The site posed a problem of mixed charge: a binder had to meet acidic side chains on helices and lysines in neighbouring loops, with little hydrophobic surface to grip. The target was an HMA domain-containing protein from Campylobacterales, and the binder an antibody Fv. All structures and changes in binding were predicted, with none measured.

Target sequence: MKKVLLSLAALVAVAGADQLVKLNVSGMTCPACVKNVKESLSEVKGVKESSVYLKEGRAEVKAAEGTKPEAMCDAIKQAGYGCKVVK

Starting design: VH: QVQLVQSGAEVKKPGASVKVSCKASGYTFTYYDMNWMRQAPGQGLEWMGWIDTDDGSTTYADKFQGRVTFTLDTSISTAYMELSRLRSDDTAVYYCARSVYDFGGRPSYFGIWGQGTLVTVSS VL: DVVMTQSPLSLPVTLGQPASISCRSSQSLLASNGRTRLHWYLQKPGQSPQLLIYLASNRKSGVPDRFSGSGSGTDFTLKISRVEAEDVGVYYCMQSLQSPFTFGQGTKLEIK

Co-folded model of the target and the binder:
Amino acid sequence: MKKVLLSLAALVAVAGADQLVKLNVSGMTCPACVKNVKESLSEVKGVKESSVYLKEGRAEVKAAEGTKPEAMCDAIKQAGYGCKVVK
Amino acid sequence: QVQLVQSGAEVKKPGASVKVSCKASGYTFTYYDMNWMRQAPGQGLEWMGWIDTDDGSTTYADKFQGRVTFTLDTSISTAYMELSRLRSDDTAVYYCARSVYDFGGRPSYFGIWGQGTLVTVSS
Amino acid sequence: DVVMTQSPLSLPVTLGQPASISCRSSQSLLASNGRTRLHWYLQKPGQSPQLLIYLASNRKSGVPDRFSGSGSGTDFTLKISRVEAEDVGVYYCMQSLQSPFTFGQGTKLEIK
């Protein structure tokens, strides 16, 4: 798995590689919260896909190289939820 | 609360220039790009272009190339649109709107709009 | 430029009745990532446009369930299942597949 990821990164070094960002999201209490969080993340420059996990209080975001993880949390906070980037 | 507040209405003579401001609040200004649209009285909407609020790069619709300039003052979270050599058919309400992106990193649609600025060009 | 054509341009509707607005594009709005770059806005009297539907069929948070978007390729429809007084205004479709982004002419919805 790790060696395959390194190969993919090497193959796209010229074009840049997508990154996966993990977030802890607090205050999501219902399925509608998931839609709100996904919508807010979709507004961030560079975000391509997101998966939001209500029960775990977390999100996983696929984003273009150079996308700032802090912008993802800013968007989630604009929607009224707590957010921290998982390091 | 996310908000875009534009400068007040302007009356200009043909040949003059106008500069419309758009002040953002409730979010980090450089994280979202800014688009400009206009709407002539009784007419539809027309996209003028956009500016990258992080690096200042611009894209102008061909119709406005050479007459429009987008600029920023990031210290006060404000975008500007300046239109020069005004004509009577530039009379319109001018809108700023914050970008929403789709896969590929370019603006896709507009979720937050300013209130609009009426610019009247008359002799 | 991609031409966006709306019909009807004027739509008088009785309160509580359904309404349907058509939007056609001069070329497919399907992007290479499988998303359709067609969006709907409502401009209420004296207000800025507001986003209703994005990417053909997704309702913006806070928009009532009575609004829905459908279609693909070049033919798109906005439906209001039961028109309310607050729905009065001009509806615009917009494409964002190609620069310049272009809007339809608008459909003015009025209560008769």

H: and L: mark the binder's heavy and light chains, and target residues carry no prefix. Numbering is sequential along each chain.

## Step 1

With H:Tyr31 to Phe and H:Gly105 to Thr, computed binding went up, and this variant became the working design. In CDR-H1, the ring kept its packing against Ala71 and Asp74 and added Glu70. H:Thr105 in CDR-H3 brushed Lys45 and Gly46, where glycine had made no lasting contact. Either substitution could have contributed.

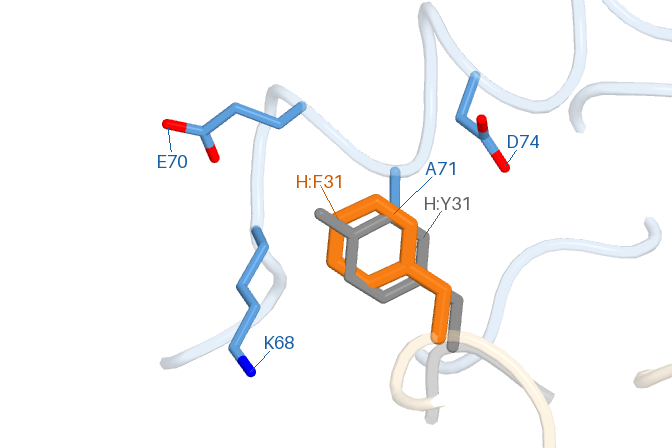
H:Tyr31 to Phe beside Glu70, Ala71 and Asp74, with the old side chain gray, the new one orange and target residues blue. Throughout, dashed lines are the polar contacts of just the one model drawn; some don't hold up in repeat predictions, and the text doesn't count them.

## Step 2

H:Tyr101 to Trp with L:Ser61 to His sent computed binding sharply down. The CDR-H3 tyrosine had lain against Glu43, Val44 and Lys45, and the CDR-L2 serine had hydrogen-bonded to Glu39. The variant could not be placed reliably, so crowding by the larger rings remained a conjecture.

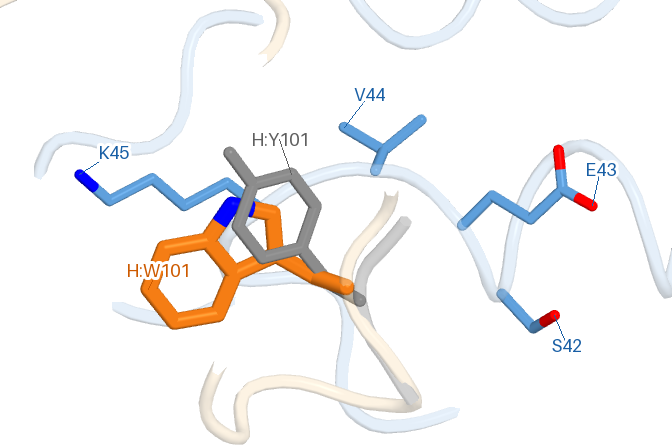
H:Tyr101 to Trp near Glu43, Val44 and Lys45.

## Step 3

The pair H:Asp54 to Tyr and H:Thr105 to Asn was inferior by the score. In CDR-H2, a salt bridge to Lys68 gave way to simple packing. H:Asn105 gained a hydrogen bond to the Gly46 backbone, which may have been too little to repay the lost charge pair.

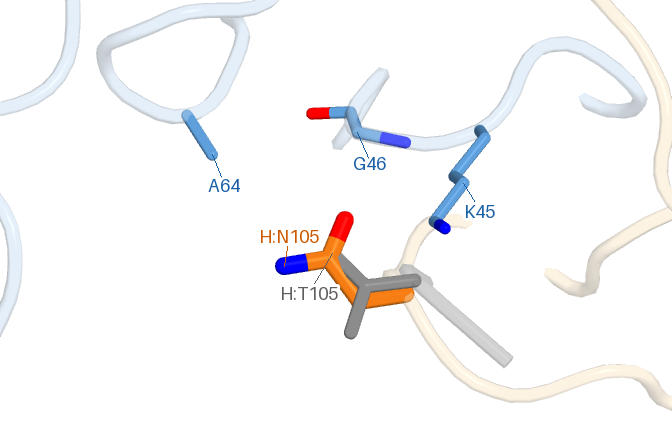
H:Thr105 to Asn beside Lys45 and Gly46.

## Step 4

Computed binding fell after H:Tyr101 to Phe and L:Lys60 to Arg. Phenylalanine still lay against Lys45 but lost the packing with Glu43 and Val44 and the backbone hydrogen bond to Glu43. In CDR-L2, arginine made only glancing contacts where lysine had formed a salt bridge with Glu43. Both substitutions were conservative, yet both shed interactions.

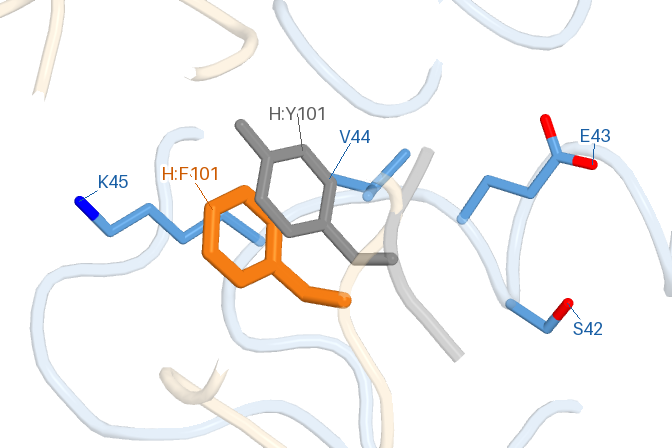
H:Tyr101 to Phe with Glu43, Val44 and Lys45.

## Step 5

Combining H:Tyr101 to Lys with H:Phe103 to Pro gave a variant far inferior by the score. H:Phe103 had rested against Ser42, Val47, Lys48 and Glu49, its backbone hydrogen-bonded to that of Ser42. No dependable pose emerged. Removing two rings while constraining the backbone with proline may have disrupted CDR-H3.

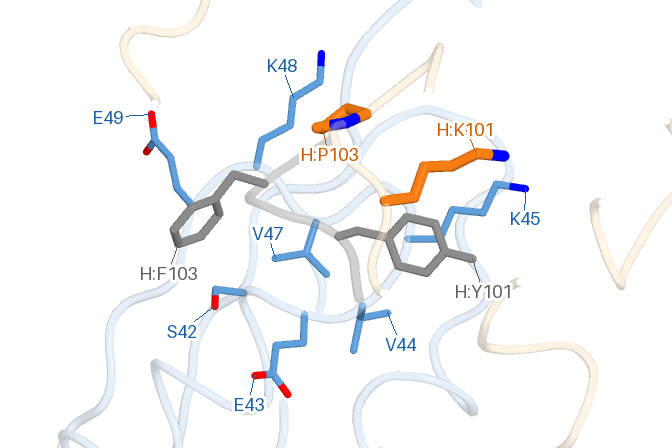
H:Tyr101 to Lys and H:Phe103 to Pro, laid onto the earlier design's pose, near Ser42, Glu43, Lys45 and Lys48.

## Step 6

H:Tyr101 to His and H:Phe103 to Leu lowered computed binding greatly. The modelled pose was again too uncertain to assign contacts. The smaller side chains possibly failed to cover the stretch from Ser42 to Glu49, but their effects could not be separated.

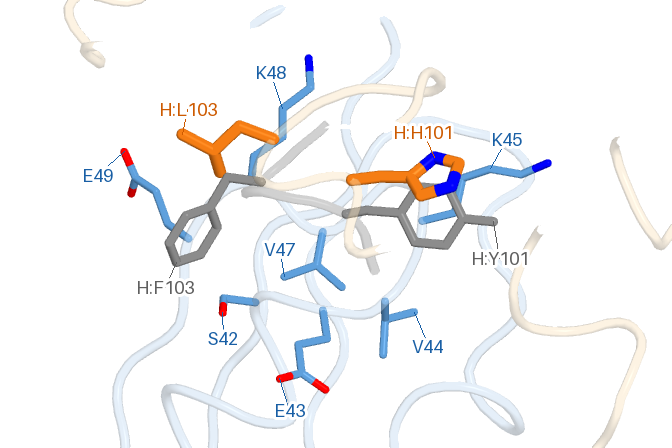
H:Tyr101 to His and H:Phe103 to Leu beside Ser42, Glu43, Lys45 and Lys48.

## Step 7

A large drop in computed binding followed H:Asp33 to Phe and H:Asp52 to Glu. The two aspartates, in CDR-H1 and CDR-H2, had each paired with Lys45. Glutamate preserved its salt bridge, whereas phenylalanine found no stable contact. H:Asp54 also switched from Lys68 to Lys45, suggesting a disturbance of the wider charge network.

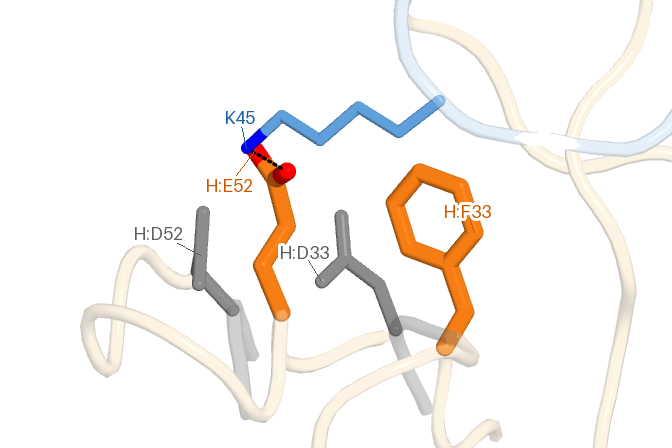
H:Asp33 to Phe and H:Asp52 to Glu around Lys45.

## Step 8

H:Phe103 to Gly with L:Tyr54 to Lys was superior by the score, and both were carried forward. The framework tyrosine had hydrogen-bonded to Glu39, while lysine formed salt bridges with both Glu39 and Glu43, although L:Lys60 lost its own to Glu43. Glycine only grazed the surface that phenylalanine had covered. The new charge pairing plausibly outweighed that lost packing.

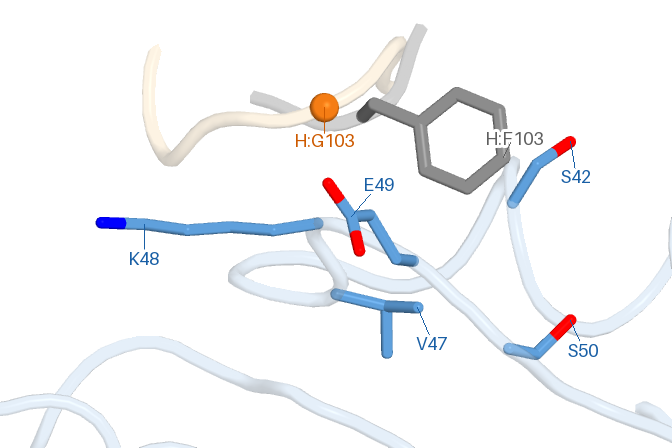
H:Phe103 to Gly near Ser42, Val47, Lys48 and Glu49.

## Step 9

The single substitution H:Gly111 to Asn raised computed binding and entered the working design. This CDR-H3 position went from no lasting contact to a light touch on Glu43, which hardly explained the gain. The effect may have been indirect, since H:Tyr27, H:Tyr32 and H:Arg98 all picked up contacts with Gln78.

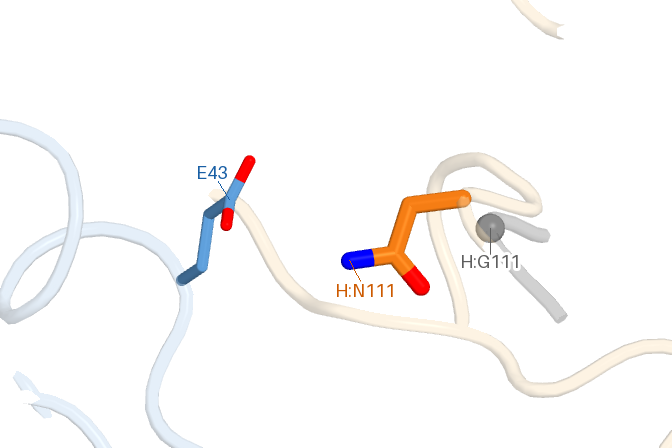
H:Gly111 to Asn next to Glu43.

## Step 10

With H:Tyr27 to Gly and H:Phe31 to Arg, computed binding went far down. Glycine gave up the tyrosine's packing against Gln78. Arginine paired with Asp74 and stayed against Ala71 but left Lys68 and Glu70, while H:Thr28 lost its hydrogen bond to Asp74. A new salt bridge apparently could not replace the two CDR-H1 rings.

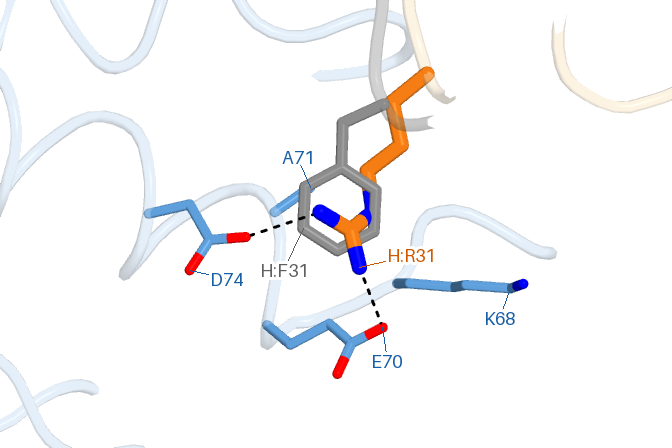
H:Phe31 to Arg among Lys68, Glu70, Ala71 and Asp74.

## Step 11

H:Thr28 to Ser and H:Tyr109 to Arg left computed binding essentially unchanged, and neither was kept. Serine lost the threonine's hydrogen bond to Asp74. In CDR-H3, arginine exchanged packing and a hydrogen bond with Glu43 for a salt bridge. The effects may have cancelled, or each may have been small.

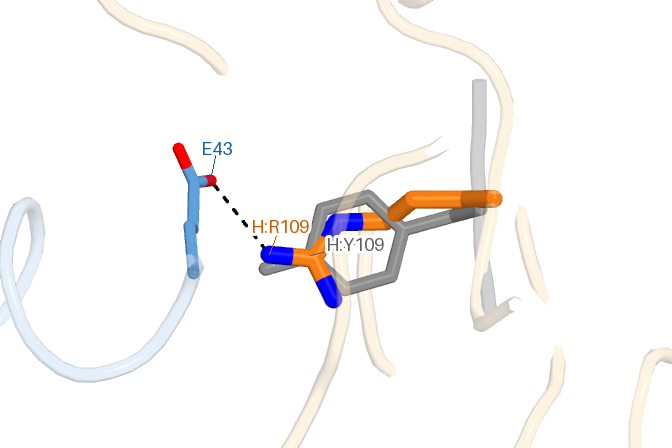
H:Tyr109 to Arg beside Glu43.

## Step 12

The variant carrying H:Tyr27 to Arg and H:Tyr101 to Met was far inferior by the score. Arginine did not maintain the contact with Gln78. Methionine retained the backbone hydrogen bond to Glu43 but packed only against Lys45, suggesting that a flexible chain was a poor stand-in for the broad ring.

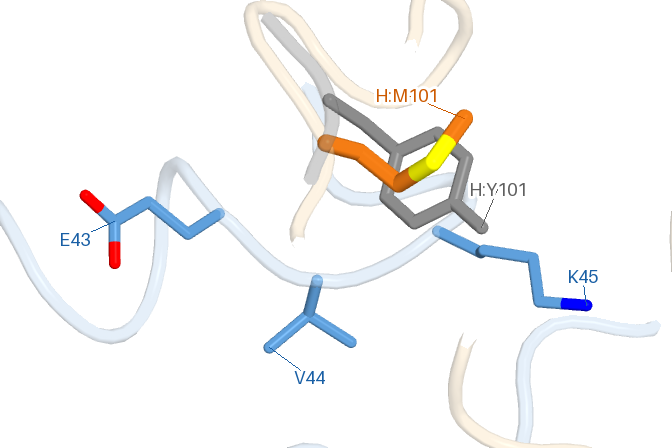
H:Tyr101 to Met near Glu43, Val44 and Lys45.

## Step 13

Computed binding rose with H:Gly26 to Arg and H:Val100 to Gly, and both joined the working design. Their own contacts did not explain this: H:Arg26 in CDR-H1 merely skimmed Gln78, as glycine had, and H:Gly100 gave up packing against Glu43. Removing the valine may have let other residues settle closer, as H:Asn111 gained a hydrogen bond and L:Lys60 a salt bridge to Glu43, though H:Tyr109 lost its hydrogen bond there.

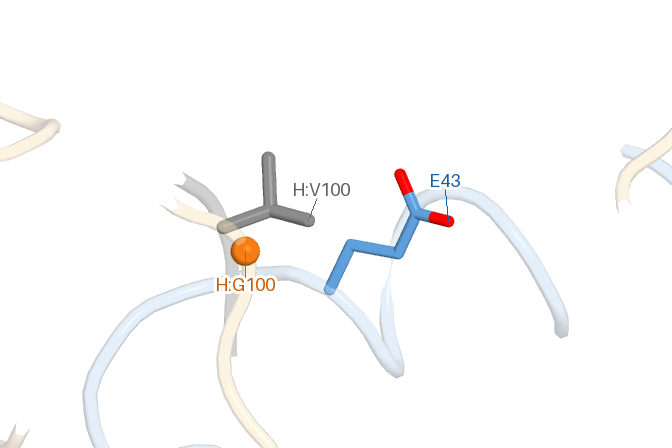
H:Val100 to Gly next to Glu43.

## Step 14

H:Asp33 to Ile together with H:Gly103 to Ser brought computed binding steeply down. Neither new residue held a stable contact. Isoleucine could not replace the salt bridge to Lys45, a likely cost, and next to the serine, H:Gly104 lost its backbone hydrogen bond to Gly46.

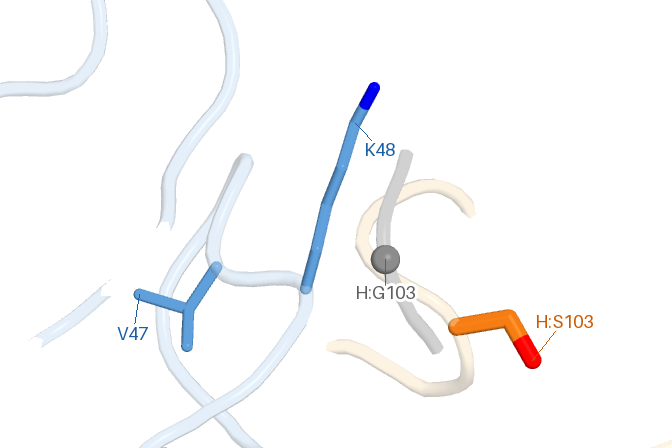
H:Gly103 to Ser with Val47 and Lys48.

## Step 15

H:Phe31 to Ala and H:Asp54 to Arg proved far inferior by the score. Alanine reached only Lys68, abandoning Glu70, Ala71 and Asp74. Arginine hydrogen-bonded to the Gly66 backbone but forfeited the salt bridge with Lys68, whose positive charge it may have repelled.

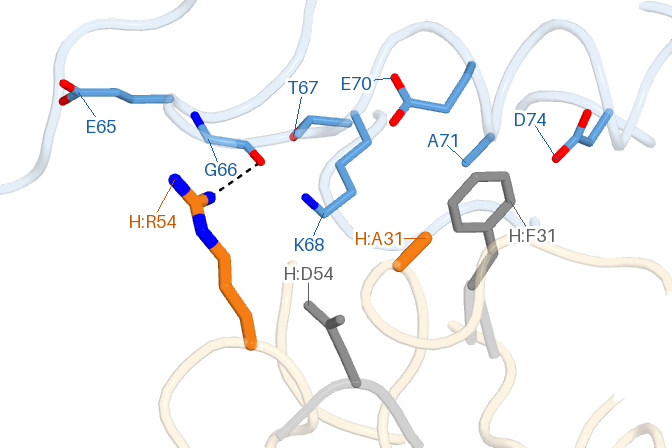
H:Phe31 to Ala and H:Asp54 to Arg near Gly66, Lys68, Ala71 and Asp74.

## The best design and the target's preferences

The working design from step 13 was the best of the series, far superior to the start by the score. It carried H:Gly26 to Arg, H:Tyr31 to Phe, H:Val100 to Gly, H:Phe103 to Gly, H:Gly105 to Thr, H:Gly111 to Asn and L:Tyr54 to Lys, and its interface was predicted with confidence.

Final sequence: VH: QVQLVQSGAEVKKPGASVKVSCKASRYTFTFYDMNWMRQAPGQGLEWMGWIDTDDGSTTYADKFQGRVTFTLDTSISTAYMELSRLRSDDTAVYYCARSGYDGGTRPSYFNIWGQGTLVTVSS VL: DVVMTQSPLSLPVTLGQPASISCRSSQSLLASNGRTRLHWYLQKPGQSPQLLIKLASNRKSGVPDRFSGSGSGTDFTLKISRVEAEDVGVYYCMQSLQSPFTFGQGTKLEIK

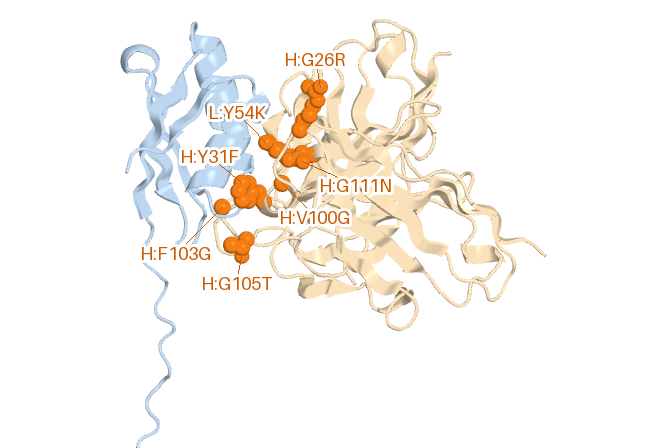
The whole final complex, with the target pale blue, the binder pale orange and side chains differing from the start as orange spheres.

The predictions favored matching charge patch by patch: H:Asp33 and H:Asp52 at Lys45, H:Asp54 at Lys68, L:Lys54 at Glu39 and Glu43, and L:Lys60 with polar H:Asn111 at Glu43. They also favored aromatic packing, with H:Tyr27 on Gln78, H:Phe31 across Lys68, Glu70, Ala71 and Asp74, and H:Tyr101 along Glu43 to Lys45. Bulk was not needed everywhere, as H:Gly100 and H:Gly103 showed.

Most substitutions came in pairs, so individual roles remained inferences. On that evidence, the changes to avoid were removing the negative charge of H:Asp33 or H:Asp54, stripping the rings from H:Tyr27 or H:Phe31, and replacing H:Tyr101, even with another aromatic residue.